# Editing a minibinder against a SpoVG family protein

The target was a bacterial SpoVG family protein.

Target sequence: MDTVSEIQIIPVKPKDGLIAFASFVINGKVYVGNVAVYTRPADHSIRLVYPQKTLPNGKSIHCVHPITRELGEAIEQAVFQRYKQVIPDELS

Starting minibinder: GAENEKVLADGFDSLAESENPAAFQNFVDSQAAIQGGSAEDMYRFIARKKLKSARRIVRKHFPEYAKILDEEEAAQ

Folding the sequences together gives this model.
Amino acid sequence: MDTVSEIQIIPVKPKDGLIAFASFVINGKVYVGNVAVYTRPADHSIRLVYPQKTLPNGKSIHCVHPITRELGEAIEQAVFQRYKQVIPDELS
Amino acid sequence: GAENEKVLADGFDSLAESENPAAFQNFVDSQAAIQGGSAEDMYRFIARKKLKSARRIVRKHFPEYAKILDEEEAAQ
């Protein structure tokens, strides 16, 4: 079973949906940082944007991202739970 | 692409508006490493995109880099 741990949240003033940056450790061994945390406009969920590098041709590639739905959802849930603990709830 | 530039622009201004200079500096350094450039390249991005809050925090908290903002603004 995959684990998501050492979750750090850097909250920001909301800007066009952006509410925080996150970092975490997968399976106690792989650090993932600079993950942008966006709120979705119509619900009480978050969307994670994993770090990207812009290539010389203008296209971007992800530097790291989950390749299974199960891990991706586990990360989202863990990050959102940590976010709610760090940021005072504004009537959620 | 366009999504990555939006995330960067949102990130710089949001961190600047949060008045967290340490987090701002860490973001500059982290993004420089990710993009394969330097901290100076990130400051030039801030100037080229005319990021208001980010430029203010650079002049207030990182004045040693204000010259980079001046150079890019003069080139406009």

All structures and binding changes described here were predicted by computer, and none was measured in the lab.

## Round 1: Leu15Pro

Leu15Pro was evaluated against the reference (the best design so far, here the starting one), and the predicted effect on binding was strongly unfavorable. Leu15, in the binder's first helix, had rested against the target's loop residue Val12. With proline, the model could not place the binder reliably. Proline lacks the backbone NH that a helix needs, so it probably distorted the helix as well as shortening a hydrophobic side chain.

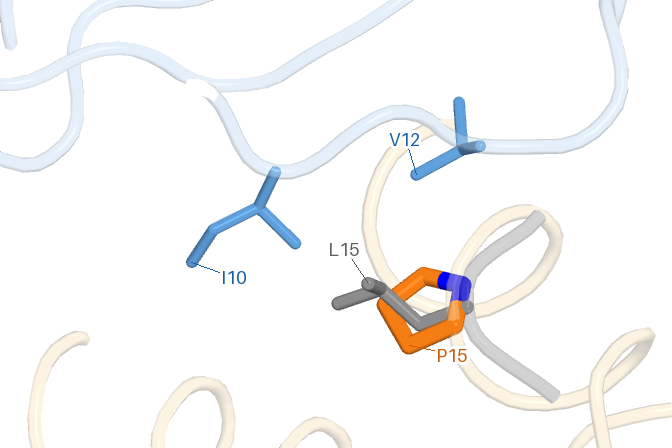
Leu15Pro overlaid on the reference pose near target Ile10 and Val12, with the old side chain gray, the new one orange and target residues blue. In every panel, a dashed line is a polar contact in that particular model; the text counts only contacts that most of the models share.

## Round 2: Leu15Met

In the Leu15Met variant, the predicted bond with the target was weaker than in the reference. No dependable binding arrangement emerged. Methionine is hydrophobic and comfortable in helices, but it is unbranched and more flexible than leucine, and may have fitted less snugly against target Val12.

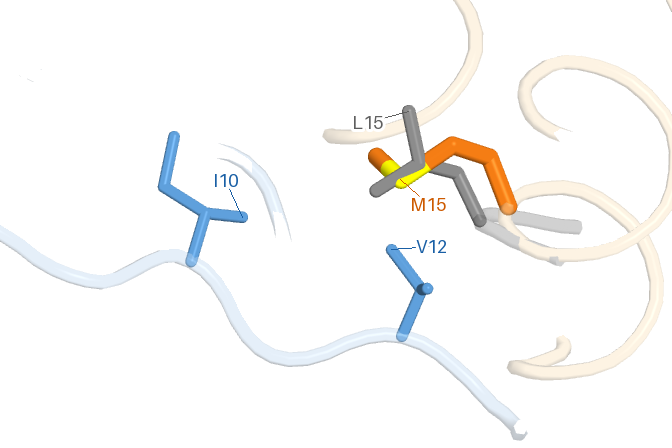
Leu15Met with target Ile10 and Val12.

## Round 3: Glu3Tyr + Ser18Tyr + Ser30Phe

From what the model said, Glu3Tyr + Ser18Tyr + Ser30Phe likely diminished binding greatly. The binder's Glu3 had formed a salt bridge with target Arg47, Ser18 had hydrogen-bonded to the backbone of target Lys13, and Ser30 had grazed target Asn34. The variant's placement was uncertain. Bulky rings at these polar sites may have crowded the interface, though no single edit could be blamed.

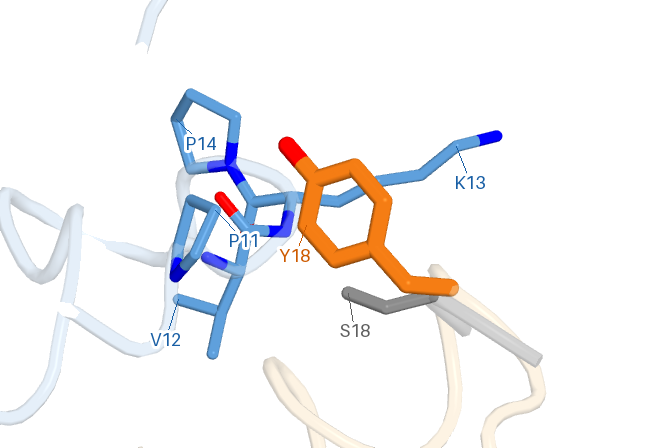
Ser18Tyr overlaid on the reference pose, with target Pro11, Val12, Lys13 and Pro14.

## Round 4: Asn4His

The predicted call on Asn4His was unfavorable. Asn4, early in the binder's first helix, had lain against target Gln52 and hydrogen-bonded to its backbone and to neighboring Thr54. Histidine left the model unsure where the binder sat. Its ring can form hydrogen bonds too, but probably could not match the geometry of asparagine's compact amide.

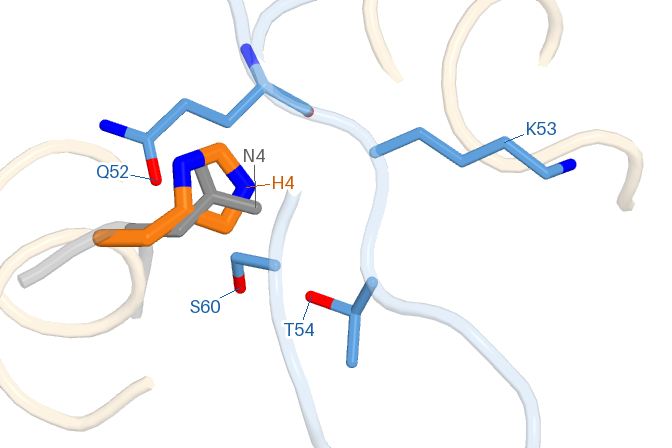
Asn4His with target Gln52, Lys53, Thr54 and Ser60.

## Round 5: Gly1Tyr + Val7Trp + Gln35Glu

With Gly1Tyr + Val7Trp + Gln35Glu, modelled binding was far weaker than in the reference, and no trustworthy complex formed. The binder's Gly1 had made backbone hydrogen bonds with target Gly58 and Ser60, and Val7 had nestled against target Tyr38 and Val49. Gln35, in the second helix, had hydrogen-bonded to the target backbone at Gln52 and Thr54. The rings may have been too large, and glutamate cannot donate hydrogen bonds as glutamine does, but these possibilities were not separated.

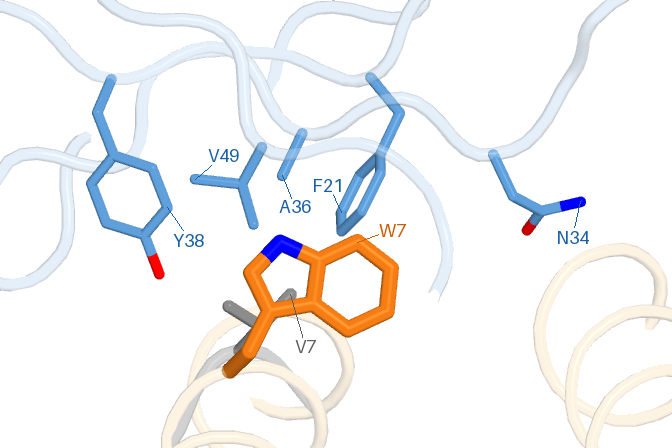
Val7Trp overlaid on the reference pose, with target Phe21, Asn34, Ala36, Tyr38 and Val49.

## Round 6: Ala9Ser

According to the model, Ala9Ser likely enhanced binding, and the variant became the reference. Neither alanine nor serine at this first-helix position touched the target consistently. Elsewhere, the binder's Glu3 gained contact with target Val49. A small shift of the helix was possible, but the contacts did not really explain the gain.

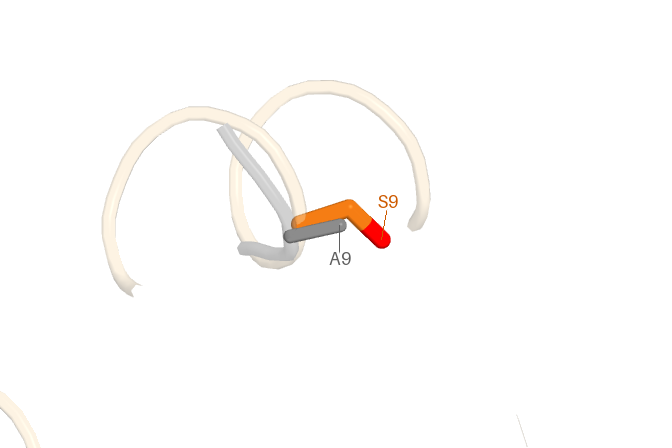
Ala9Ser, with no target residue close enough to be drawn.

## Round 7: Ile34Thr

Ile34Thr was assessed next, and the predicted effect was strongly unfavorable. Ile34, in the binder's second helix, had leaned on the target's Asn34. Threonine hydrogen-bonded to that residue instead, while the binder's Asn4 lost its bond to the backbone of target Gln52. Isoleucine's nonpolar bulk apparently helped seat the binder, and a new hydrogen bond was poor compensation, even beside a polar partner.

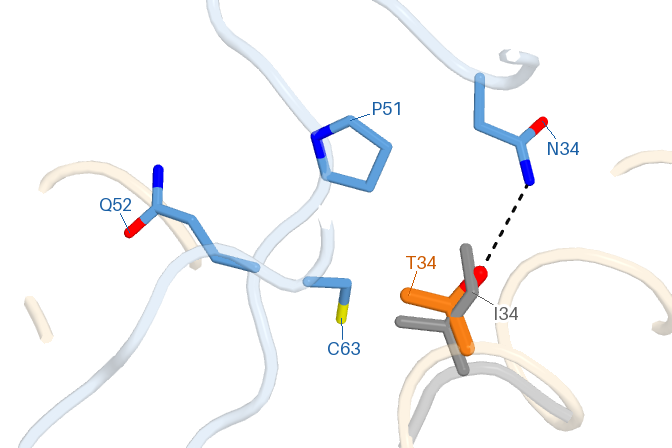
Ile34Thr with target Asn34, Pro51, Gln52 and Cys63.

## Round 8: Ser14Gly

In the Ser14Gly variant, the computed bond with the target was stronger, so the edit was carried forward. The binder's Ser14 had touched target Val12 and hydrogen-bonded to the Lys13 backbone, whereas glycine only brushed Val12, Lys13 and Lys15 in that loop.

The gains appeared elsewhere: binder Val7 reached target Phe21, Gln31 hydrogen-bonded to target Asn34, and Gln35 added a backbone hydrogen bond with target Lys53. Glycine usually destabilizes helices, but removing this side chain may have let both helices settle closer to the target.

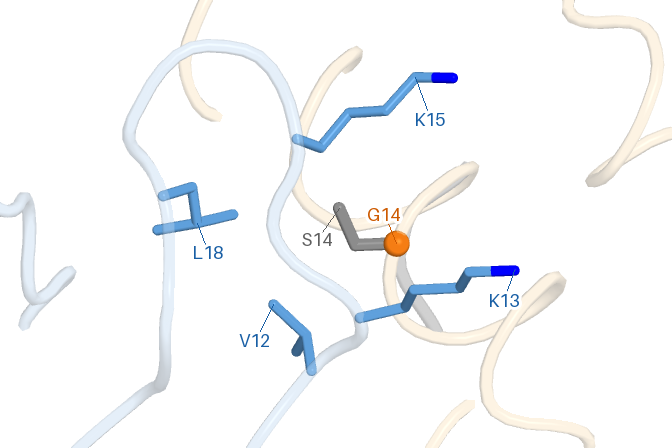
Ser14Gly with target Val12, Lys13, Lys15 and Leu18.

## Round 9: Val7Ile + Asp13Asn + Leu15Ile

The model suggested that Val7Ile + Asp13Asn + Leu15Ile had little effect on binding, and the reference stayed. Binder Ile7 kept target Phe21 and Val49 but lost Tyr38. Asn13 gave up aspartate's faint contact with target Lys15, and Ile15 met target Ile10 instead of Val12. The binder's Lys6 moved against target Asp16, while Glu3 let go of target Arg47, Val49 and Gln52. Branched hydrophobic replacements seemed tolerable, at least in this combination.

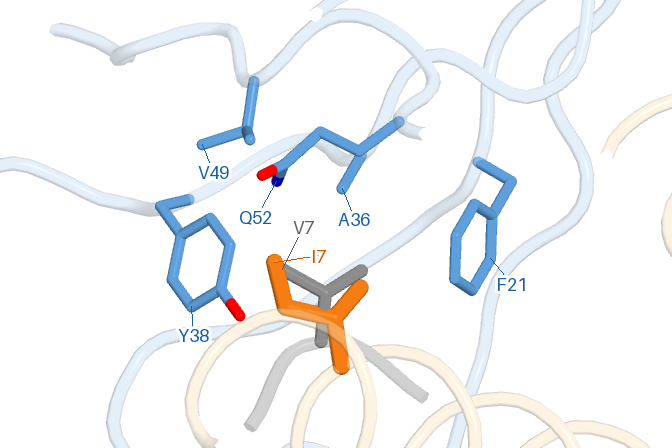
Val7Ile with target Phe21, Ala36, Tyr38, Val49 and Gln52.

## Round 10: Asp10Pro + Ser18Gln + Gln31Leu

For Asp10Pro + Ser18Gln + Gln31Leu, the predicted call was strongly unfavorable, and the binder found no reliable position. Its Asp10 had touched target Lys15 and Leu18 and hydrogen-bonded to Tyr38. Ser18 had bonded to the target's Lys13 backbone, and Gln31 to target Asn34. Proline in mid-helix was a natural suspect, but glutamine's extra length or leucine's inability to form side-chain hydrogen bonds could also have mattered.

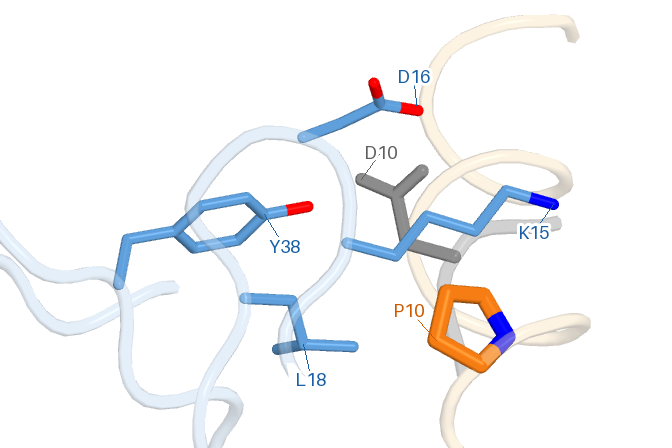
Asp10Pro with target Lys15, Asp16, Leu18 and Tyr38.

## Round 11: Gly1Phe + Glu3Leu + Phe27Trp

In the Gly1Phe + Glu3Leu + Phe27Trp variant, predicted binding was much weaker than in the reference. The binder's Gly1 had bonded to target Gly58 and Ser60, Glu3 had engaged target Arg47, Val49 and Gln52, and Phe27 had rested on target Phe21. The new complex was too uncertain to interpret. As in round 5, a ring at position 1 accompanied a large drop, but the lost charge or enlarged aromatic at the other sites could have contributed.

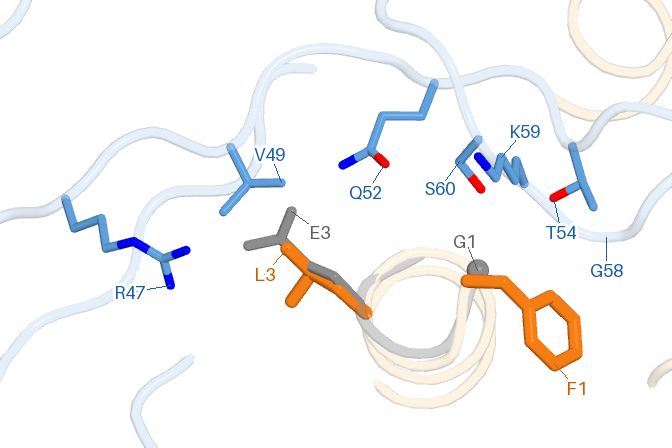
Gly1Phe and Glu3Leu with target Arg47, Val49, Gln52, Thr54, Gly58, Lys59 and Ser60.

## Round 12: Ser30Met

From what the model said, Ser30Met likely diminished binding. In the reference, this second-helix serine hydrogen-bonded to target Asn34, which methionine merely skimmed. Binder Gln31 also lost its bond to Asn34, Val7 lost target Phe21, and Lys6 lost its salt bridge with target Asp16. The site seemed to suit a small polar side chain, consistent with the variant carrying phenylalanine there in round 3.

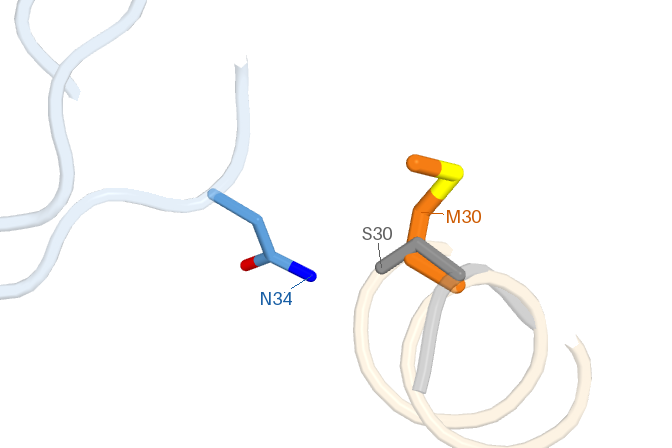
Ser30Met with target Asn34.

## Round 13: Asp29Asn

Asp29Asn was evaluated for its effect on binding, and the predicted call was neutral. Neither residue at this second-helix position made lasting contact with the target, which probably explained why removing the charge mattered little. The edit was not kept.

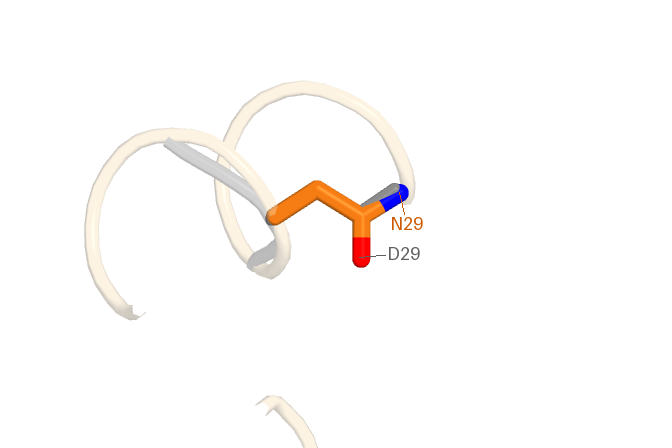
Asp29Asn, with no target residue near enough to appear.

## Round 14: Asn4Gln + Gly14Ala + Asp29Asn

With Asn4Gln + Gly14Ala + Asp29Asn, the modelled bond was weaker than in the reference. Binder Gln4 still touched target Gln52 and bonded to Thr54, but missed the Gln52 backbone. Ala14 pressed against target Val12 and Lys15, and Gln31 lost its bond to target Asn34. Asn29 stayed out of contact and had been neutral alone, so the longer amide at position 4, the added methyl at position 14, or both were the likelier causes.

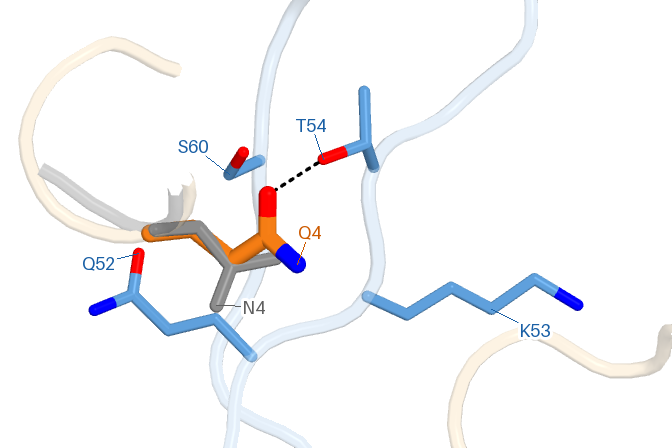
Asn4Gln with target Gln52, Lys53, Thr54 and Ser60.

## Round 15: Gly1Ser + Leu8Ile + Ala75Lys

The model indicated that Gly1Ser + Leu8Ile + Ala75Lys likely enhanced binding, and this variant became the reference. Binder Ser1 kept glycine's backbone bonds with target Gly58 and Ser60, adding one with Thr54 and a side-chain hydrogen bond to Ser60. Binder positions 8 and 75 had no persistent target contact before or after. Lys6 settled against target Asp16, while Glu3 lost target Arg47, Val49 and Gln52. Serine's extra bonds offered a plausible explanation, but the edit was never tested alone.

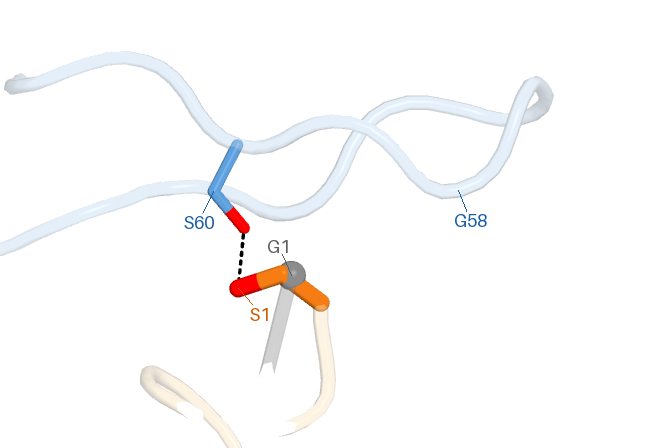
Gly1Ser with target Gly58 and Ser60.

## Round 16: Asn4Glu

The predicted verdict on Asn4Glu was strongly unfavorable. Asparagine's hydrogen bonds to target Thr54 and the Gln52 backbone gave way to a complex the model could not resolve. Glutamate is longer, charged and unable to donate a side-chain hydrogen bond. Together with the histidine and glutamine variants, this suggested that binder position 4 needed both asparagine's amide and its short reach.

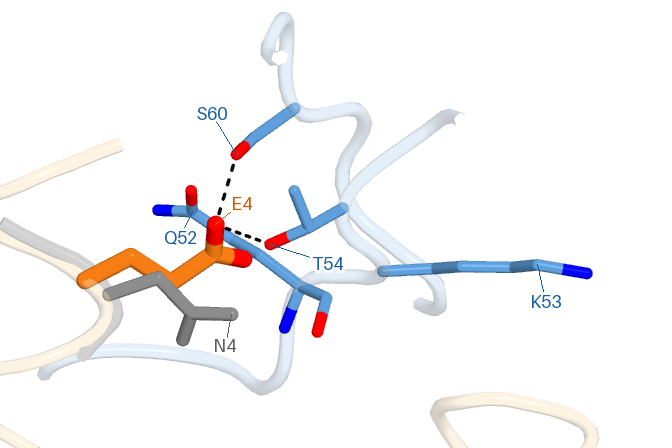
Asn4Glu with target Gln52, Lys53, Thr54 and Ser60.

## Round 17: Asp10Asn

In the Asp10Asn variant, predicted binding was about as strong as in the reference, which was retained. The binder's Asp10 had lain against target Lys15, close to the like-charged target Asp16. Asparagine kept the Lys15 contact and hydrogen-bonded to Asp16. Relieving the repulsion brought no clear gain, perhaps because it also removed an attraction to the lysine.

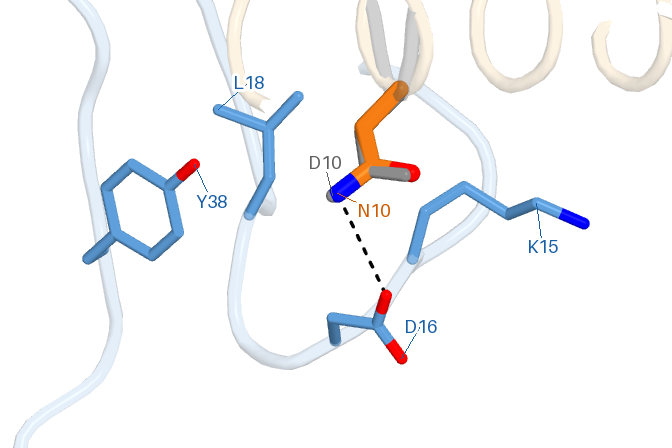
Asp10Asn with target Lys15, Asp16, Leu18 and Tyr38.

## Round 18: Val7Met + Glu17Asp + Lys75Asn

By the model's account, Val7Met + Glu17Asp + Lys75Asn likely left binding about the same, and it was not adopted. In this reference, binder Val7 touched only target Tyr38, whereas methionine also reached Phe21 and Ala36. Asp17 kept glutamate's contact with target Lys13 and salt bridge with Lys15, but no longer lay snugly along Lys15. Position 75 remained out of contact, and binder Asn4 loosened against target Gln52. Gains and losses may have cancelled.

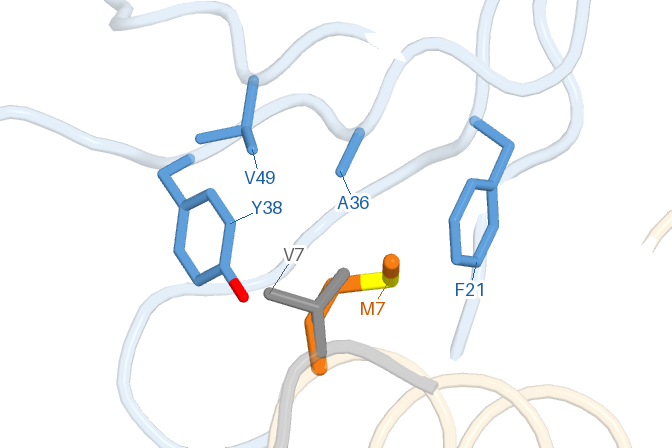
Val7Met with target Phe21, Ala36, Tyr38 and Val49.

## The final design

The best design came from round 15 and carried Gly1Ser + Leu8Ile + Ala9Ser + Ser14Gly + Ala75Lys. It was predicted to bind far better than the starting design, with a confidently modelled interface.

Final sequence: SAENEKVISDGFDGLAESENPAAFQNFVDSQAAIQGGSAEDMYRFIARKKLKSARRIVRKHFPEYAKILDEEEAKQ

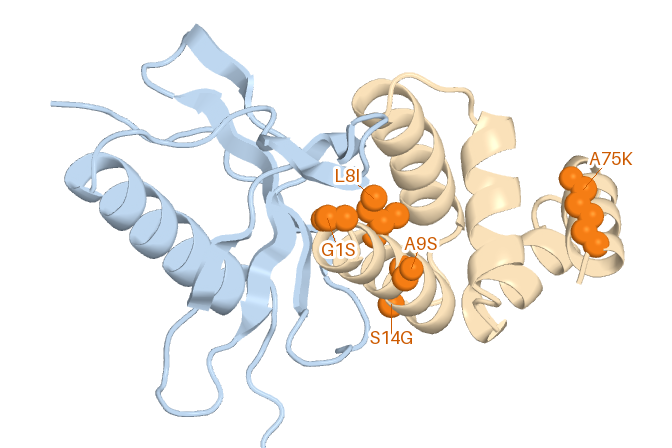
The final complex, with the target pale blue, the binder pale orange and the side chains that differ from the start as orange spheres.

## What this target wants from a binder

Along the target's strand residues Gln52, Thr54, Gly58 and Ser60, the predictions favored well-placed hydrogen bonds, supplied by binder Ser1, Asn4 and Gln35. Asn4 had the clearest support, since every variant replacing it fared worse.

At the target loop from Val12 to Asp16, they favored glycine at binder position 14 and a branched hydrophobic residue at 15. Ser18 bonded to the loop's backbone, while Lys6 and Glu17 supplied charges complementary to target Asp16 and Lys15. Binder position 10 accepted aspartate or asparagine.

Around target Tyr38 and Phe21, the favored designs offered a medium-sized hydrophobic residue at binder position 7 and retained Phe27. Beside target Asn34, they combined the polar Ser30 and Gln31 with the nonpolar bulk of Ile34. Serine at binder position 9 also helped, without an evident reason.

The predictions argued against proline in the first helix, methionine at 15 or 30, and threonine at 34. Large rings at binder positions 1, 3, 7, 18 and 30 also looked risky, although they were tried only in combinations.